Researcher: The target is a transcriptional regulator with an XRE-family HTH domain, from Actinophytocola.

Target sequence: MAESLETAVTKAVGEELRRVREARGWSRAHFVKRLPSGIGDRTLLAYEHGVRQLTLSRLTELAEALEVDPATVVARGLQRARRRLDHLTLHVDLPALLNHDGPGRGKFRPMIQWARNSLIENPHGVAEIDTRVVRNLALFTGCTHHELAKYLAQFTPPPGDIEHEENPS

Starting minibinder: MSEEELARAEAEREAEELEEEQGMLQEILVARFKRKGKPPSDPEVQEALRRIRKLLAEFIAAVLAS

Modelled complex:
């Protein structure tokens, strides 16, 4: 449900625009008077809440009127979105990773030790890791965040394999 | 180095970070749909990926155009 990644990013960029406007002490009514396009308070509210998508042209107009660099708004907005998405996780079938004998085995060898250690904490054989863990593991493996996420994602358990089993005792 | 050159270098670095994160987040999104029984070929998954790629491409362009 929550949401596509697109929704989280759109909302986070809108929130960053709101933050900058409020930091200047401007109401939305005051701010819209500075906009050459003539958009109104309701339209600005929609952008700030992520209900209306921003085009490049509109983002540039808003950022320039706030006297901030559009690139900075995007960067800070993405940082905000990343914090909102810190709860996105991969589920990794640890036995499948340990028994993997295909492409990437040598390059991702450090993941074998990680998987063995992870089995101690996850005796049911599935580790749930978030984006922060992926970033840290990519650093130690010497690969990009995308490369490691792609590698680990191949060990995603099929639907229905990740149930809380009612048999610990 | 001028203030404009410093700002451009920062923007380029931030754009590179956005591109790297995009790949990671898309792989995680695909994996989460798989766990819901929706393979990558599912129209809902493809539409979600298309929207994210489009949005991030627009943000990267904005970062680089500044």
């Amino acid at each position: 449900m929550a949401e596509s990644l697109e929704t989280a990013v759109t909302k986070a960029v809108g929130e960053e625009l709101r933050r900058v406007r409020e930091a200047r002490g401007w109401s939305r009514a005051h701010f819209v008077k500075r906009l050459p396009s003539g958009i109104g308070d309701r339209t600005l509210l929609a952008y700030e809440h992520g209900v209306r998508q921003l085009t490049l042209s509109r983002l540039t107009e808003l950022a320039e009127a706030l006297e901030v660099d559009p690139a900075t708004v995007v960067a800070r907005g993405l940082q905000r979105a990343r914090r909102r998405l810190d709860h996105l996780t991969l589920h990794v079938d640890l036995p499948a990773l340990l028994n993997h004998d295909g492409p990437g085995r040598g390059k991702f060898r450090p993941m074998i030790q990680w998987a063995r250690n992870s089995l101690i904490e996850n005796p049911h054989g599935v580790a749930e890791i978030d984006t922060r863990v992926v970033r840290n593991l990519a650093l130690f493996t010497g690969c990009t965040h995308h490369e490691l996420a792609k590698y680990l994602a191949q060990f995603t358990p099929p639907p229905g394999d990740i149930e809380h089993e009612e048999n610990p005792s | 180095m001028s203030e404009e050159e410093l700002a451009r270098a920062e923007a380029e670095r931030e754009a590179e970070e956005l591109e790297e994160e995009q790949g990671m987040l898309q792989e995680i999104l695909v994996a989460r749909f798989k766990r819901k029984g929706k393979p990558p070929s599912d129209p809902e998954v493809q539409e979600a990926l298309r929207r994210i790629r489009k949005l991030l491409a627009e943000f990267i362009a904005a970062v680089l155009a500044s």

Modeller: All structures here are predicted, and the binding outcomes are computed from them rather than measured.

Researcher: In the first round, is changing the binder's Ala31 to Leu predicted to make binding worse?

Modeller: Yes, far worse. Ala31 only grazes the target's Leu90, Ala153 and Thr156, and with leucine the binder has no reliable placement. There may be too little room for a larger side chain.

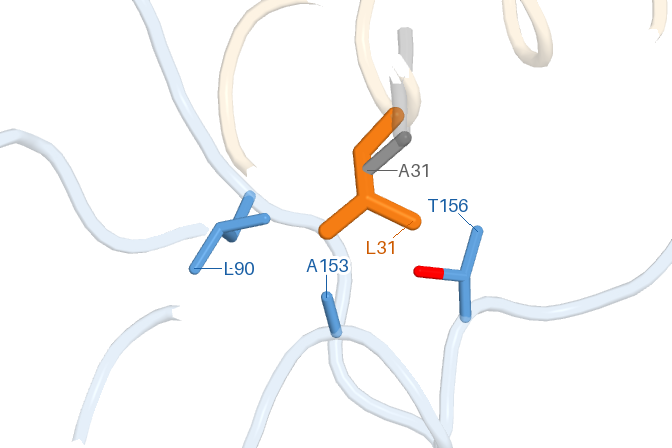
Binder Ala31 to Leu on the earlier pose, with the old side chain gray, the new one orange and target Leu90, Ala153 and Thr156 blue. The close-ups each come from a single predicted structure, whose polar contacts are dashed; only those that persist from model to model count as bonds in the text.

Researcher: True or false: the Ile28 to Arg variant would outperform the starting design in predicted binding.

Modeller: False, it would underperform. Ile28 rests against the target's Leu88 and Leu90, whereas the arginine variant's position is uncertain. That hydrophobic patch probably accommodates a charge poorly.

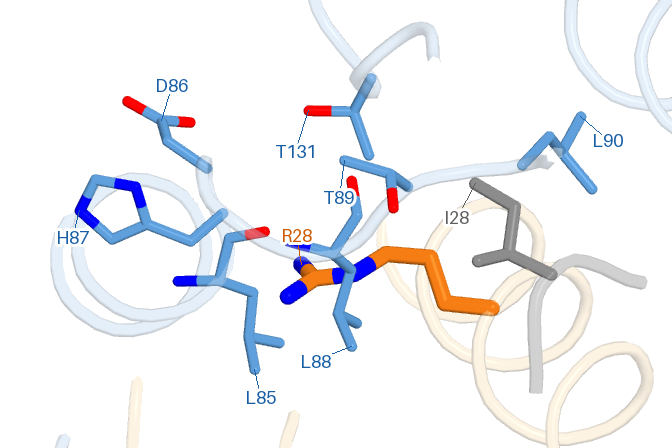
Ile28 to Arg on the earlier pose, with target Leu88 and Leu90.

Researcher: Is predicted binding gained or reduced with Leu25 to Ala?

Modeller: Reduced. Leu25 lightly touches the target's Leu5, Leu88 and Thr131, and alanine leaves no dependable pose. Leucine may fill useful space despite its faint contacts.

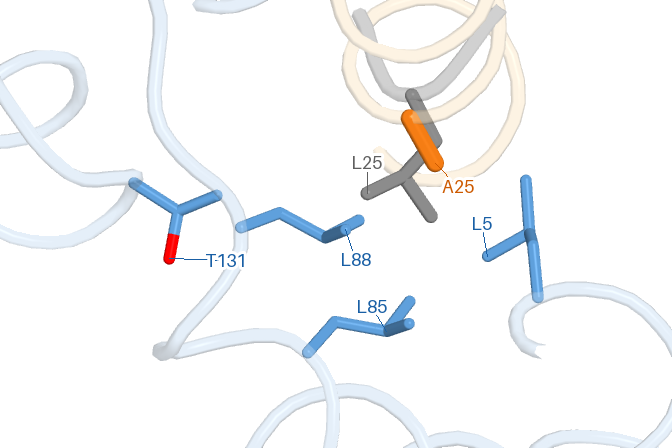
Leu25 to Ala, with target Leu5, Leu85, Leu88 and Thr131.

Researcher: Briefly: Ile52 to Leu and predicted binding?

Modeller: It improves, so Leu52 is carried forward. On the binder's second helix, isoleucine contacts the target's Leu5 and Glu6, while leucine keeps only Leu5. Elsewhere, binder Arg35 gains a salt bridge to target Glu165. The different branching may let the binder settle better, though the local contacts alone don't explain it.

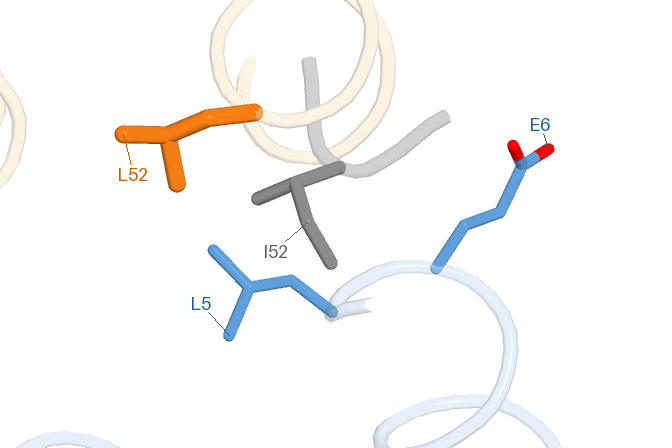
Ile52 to Leu, with target Leu5 and Glu6.

Researcher: Would Leu25 to Glu be a gain or a loss for binding?

Modeller: A large predicted loss. In the best design so far, Leu25 lies against the target's Leu85; with glutamate, no convincing complex forms. Together with the alanine result, this suggests a need for hydrophobic bulk, with a buried charge costing more than a gap.

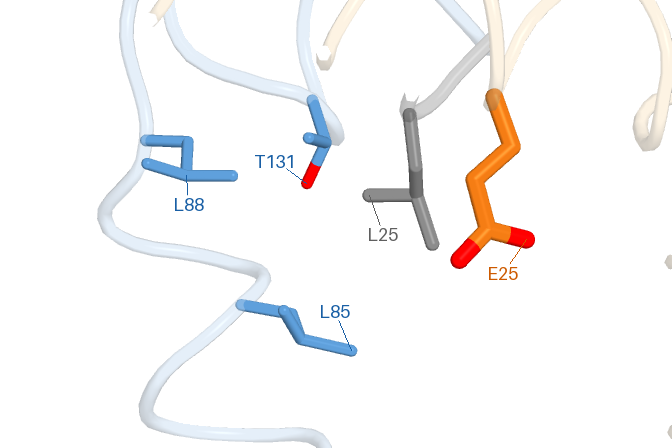
Leu25 to Glu on the earlier pose, with target Leu85, Leu88 and Thr131.

Researcher: Is binding enhanced by Leu56 to Phe?

Modeller: Yes, it is predicted to be, and Phe56 is kept. Leu56 has no consistent partner, but the larger aromatic ring reaches the target's Leu78, plausibly burying more nonpolar surface. Other contacts shift too: binder Leu18 meets target Val74, and binder Glu20 gains a hydrogen bond to the backbone of target His146, while binder Glu21 and Arg32 lose hydrogen bonds.

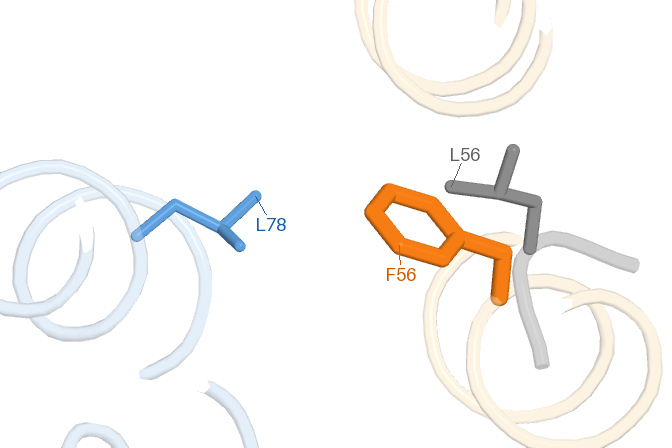
Leu56 to Phe, with target Leu78.

Researcher: Is the Glu27 to Lys variant going to bind worse?

Modeller: Yes, far worse in the prediction. Glu27 hydrogen-bonds to the target's His146 and sits against Ala149 and Lys150. The lysine variant cannot be placed with confidence. Reversing the charge probably breaks that bond and repels target Lys150.

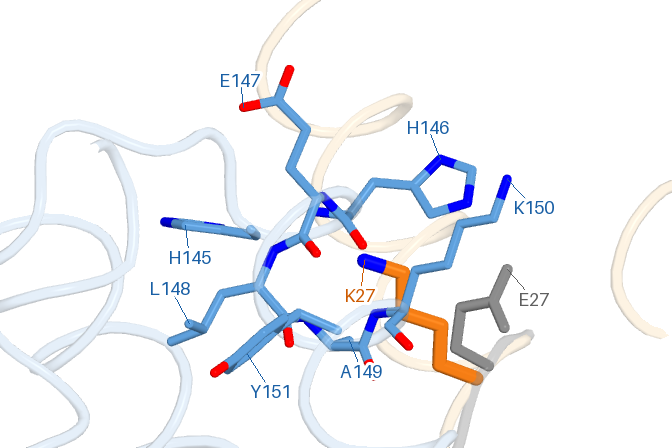
Glu27 to Lys on the earlier pose, with target His146, Ala149 and Lys150.

Researcher: True or false: Arg35 to Leu would outperform the best design so far.

Modeller: False, it is expected to bind much more weakly. Arg35 stretches along the target's His91, Thr156 and Ile162, and leucine yields no trustworthy arrangement. A shorter, nonpolar side chain may lack the reach and polarity this surface favors.

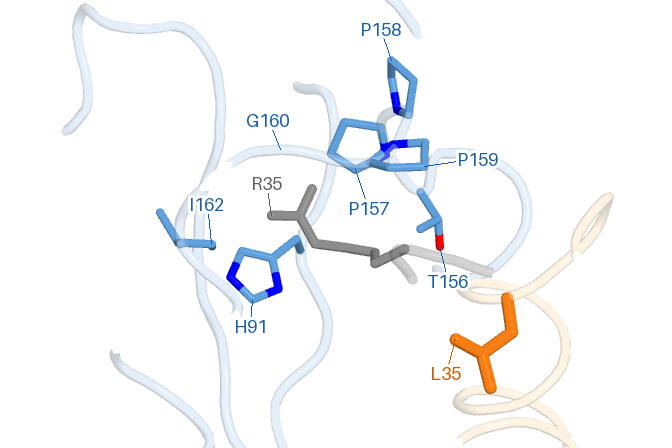
Arg35 to Leu on the earlier pose, with target His91, Thr156 and Ile162.

Researcher: Is modelled binding gained or reduced with Arg51 to Pro?

Modeller: Reduced. Both residues touch the target's Glu6, but binder Leu55 loses its contact with that residue, and binder Glu58 separates from target Thr55. Proline cannot donate a backbone hydrogen bond, so it may distort the second helix.

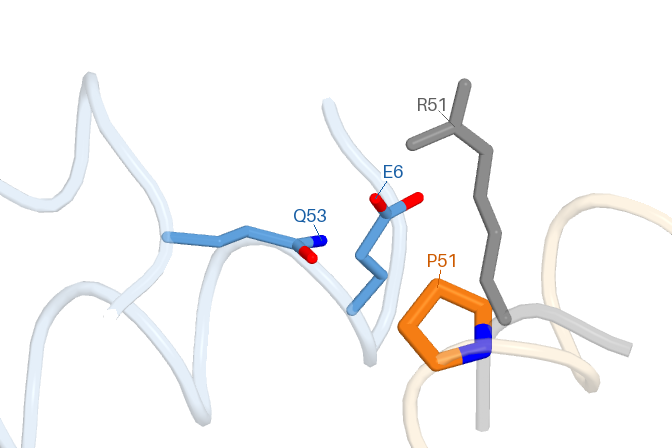
Arg51 to Pro, with target Glu6 and Gln53.

Researcher: Would Phe59 to Glu be a gain or a loss?

Modeller: A gain in predicted binding, so Glu59 stays. Phenylalanine contacts the target's Val9, Val13 and Val74. Glutamate instead lies against target Leu78 and Arg82, forming a salt bridge with the arginine. Binder Glu21 and Arg32 also recover hydrogen bonds to target His145 and the Thr89 backbone, respectively. The charge pairing and restored bonds seem to outweigh the lost hydrophobic contacts.

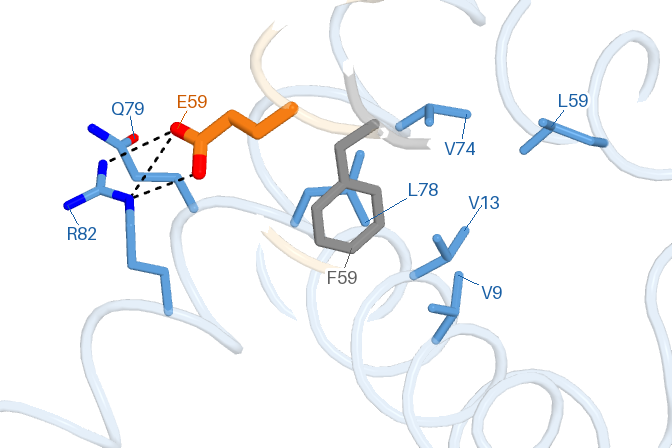
Phe59 to Glu, with target Val9, Val13, Val74, Leu78 and Arg82.

Researcher: Is predicted binding enhanced by Met24 to Val?

Modeller: No, diminished. Met24 nestles among the target's Thr131, Val134, Arg135, His145 and Ala149. Valine keeps all but Arg135, and binder Glu21 loses its hydrogen bond to target His145. Methionine's long, flexible chain probably fills this site better.

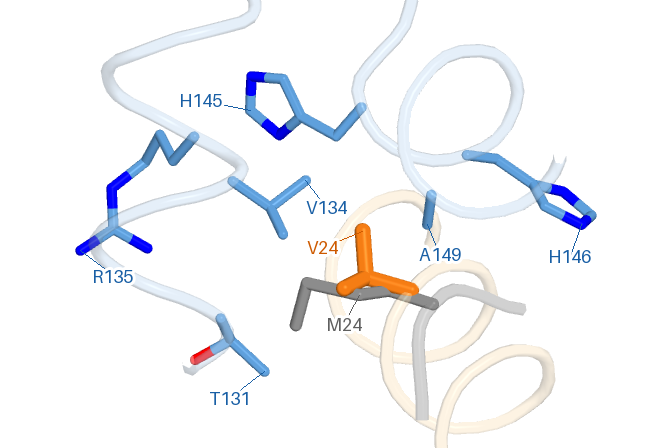
Met24 to Val, with target Thr131, Val134, Arg135, His145 and Ala149.

Researcher: Is the Lys34 to Glu variant expected to bind worse?

Modeller: Yes, far worse. Lys34 merely brushes the target's Pro159, yet glutamate leaves the binder without a credible pose. Charge may matter, but so slight a contact doesn't explain the drop.

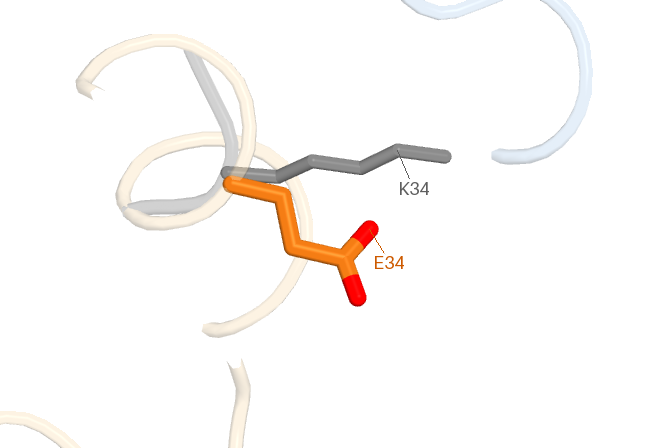
Lys34 to Glu on the earlier pose, with no target residue near enough to draw.

Researcher: True or false: Leu55 to Phe would beat the best design so far in predicted binding.

Modeller: False, it would fall far short. Leu55 fits against the target's Ala81 and Arg82, while the phenylalanine variant has no reliable placement. The rigid ring may be too bulky there.

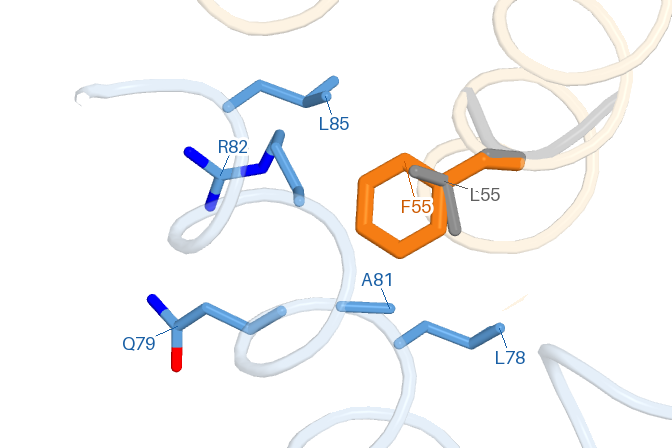
Leu55 to Phe on the earlier pose, with target Ala81, Arg82 and Leu85.

Researcher: Is binding gained or reduced with Arg51 to Asn?

Modeller: Neither; it's predicted to be about the same, so Arg51 remains. Arginine now only skims the target's Ala2, Glu3 and Leu5, and asparagine rests on Leu5. This tolerance suggests that proline's earlier cost comes from its effect on the backbone.

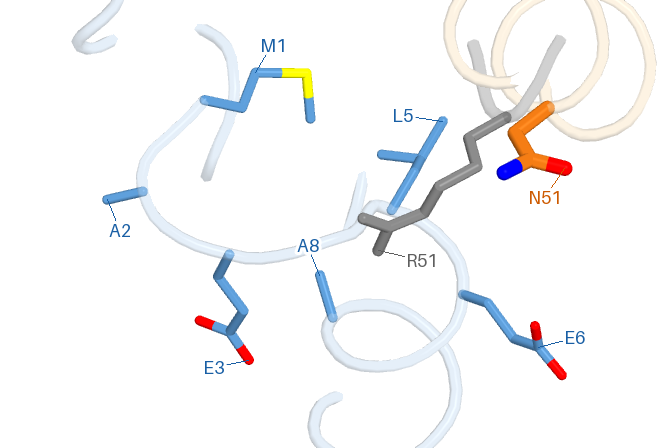
Arg51 to Asn, with target Ala2, Glu3 and Leu5.

Researcher: Briefly: Glu58 to Leu and binding?

Modeller: It improves the predicted binding, and Leu58 is carried forward. Both side chains contact the target's Leu78, but leucine offers it a nonpolar partner, likely a better match than a carboxylate. Binder Leu55 also picks up target Leu5.

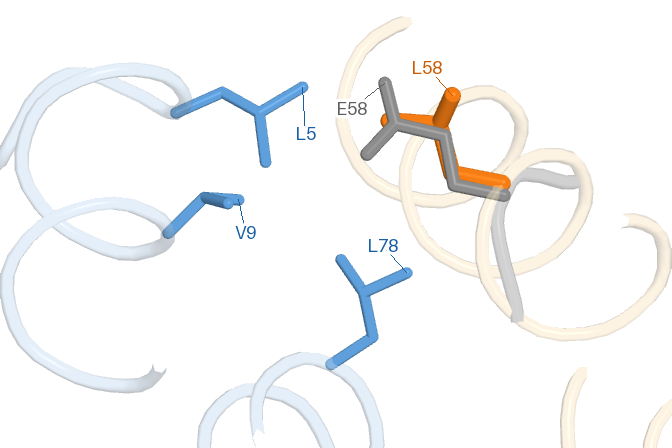
Glu58 to Leu, with target Leu5, Val9 and Leu78.

Researcher: Would Arg35 to Trp be a gain or a loss for binding?

Modeller: A predicted loss. Tryptophan keeps arginine's contacts with the target's His91 and Thr156 and adds Pro157 and Ile162. However, binder Glu21, Glu27 and Arg32 lose hydrogen bonds to target His145, His146 and the Thr89 backbone, respectively. The ring may nudge the first helix, at a cost that a new salt bridge from binder Glu21 to target Arg82 doesn't repay.

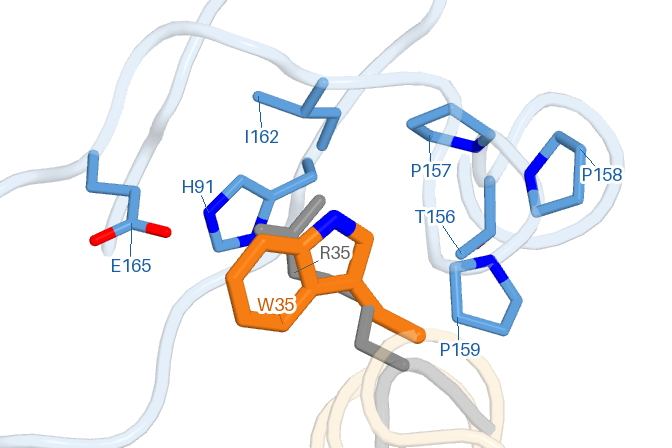
Arg35 to Trp, with target His91, Thr156, Pro157 and Ile162.

Researcher: Is computed binding enhanced by Glu14 to Ser?

Modeller: No, it is essentially unaltered, and Glu14 stays. Neither residue makes lasting contact with the target, which probably explains the indifference.

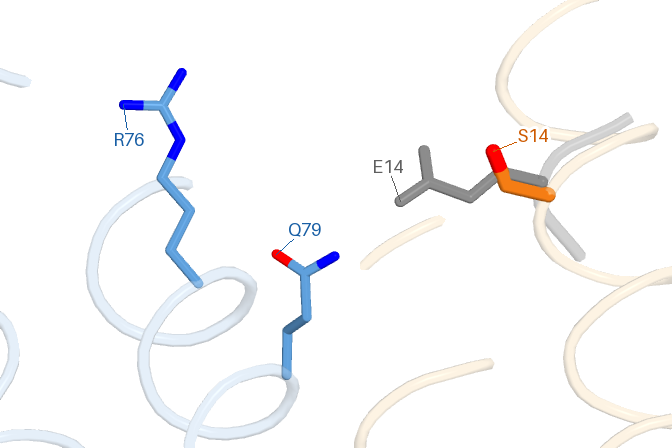
Glu14 to Ser, with target Arg76 and Gln79.

Researcher: Is the Leu29 to Ile variant predicted to bind worse?

Modeller: No, about equally, so the substitution isn't kept. Leucine grazes the target's Leu88 and isoleucine meets it more fully, but these similar hydrophobic residues appear interchangeable here.

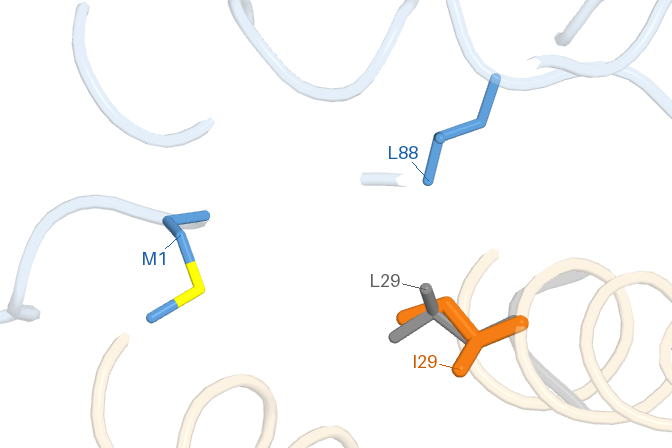
Leu29 to Ile, with target Met1 and Leu88.

Researcher: True or false: Arg32 to Thr would outperform the best design so far.

Modeller: False, the two would roughly tie in predicted binding, and Arg32 is retained. Arginine leans on the target's Leu88 and hydrogen-bonds to Thr89, including its backbone, whereas threonine hardly reaches either. The contacts don't explain the tie, though exposed hydrogen bonds often add little because water can replace them.

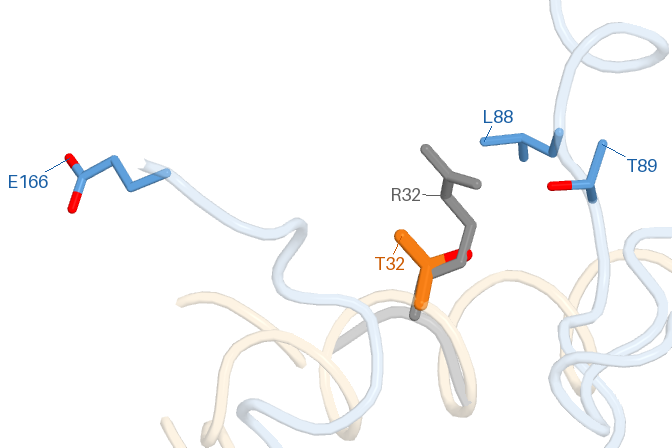
Arg32 to Thr, with target Leu88, Thr89 and Glu166.

Researcher: Which design is best overall?

Modeller: The one combining Ile52 to Leu, Leu56 to Phe, Phe59 to Glu and Glu58 to Leu, all on the second helix. It is predicted to bind far better than the start, with a confidently modelled interface.

Its sequence: MSEEELARAEAEREAEELEEEQGMLQEILVARFKRKGKPPSDPEVQEALRRLRKLFALEIAAVLAS

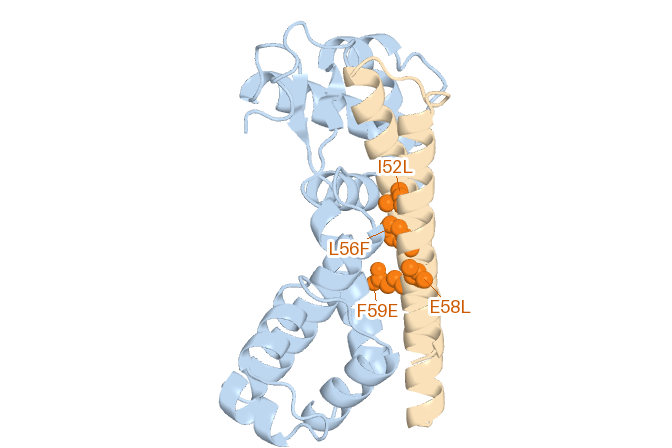
The final complex, with the target pale blue, the binder pale orange and side chains that differ from the start as orange spheres.

Researcher: What does this target want from a binder?

Modeller: On the binder's first helix, the predictions favor a long, flexible Met24 beside target Val134 and Arg135, and hydrophobic Leu25 and Ile28 against target Leu85, Leu88 and Leu90. They also favor an acidic Glu27 by target His146 and Lys150, a small Ala31, and a long, polar Arg35 along target His91 and Thr156.

On the second helix, they favor leucine at 52 and 55, with aromatic Phe56, nonpolar Leu58 and acidic Glu59 gathered around target Leu78 and Arg82. In the final model, Leu58 covers that leucine, while Phe56 rests against the arginine and Glu59 pairs with its charge.

Binder positions 14, 29 and 32 tolerate the substitutions tried, and 51 accepts asparagine but not proline. The predictions argue against extra bulk at 31 or 55, shorter side chains at 24 or 25, charge at 25 or 28, charge reversal at 27 or 34, and hydrophobic replacements at 35.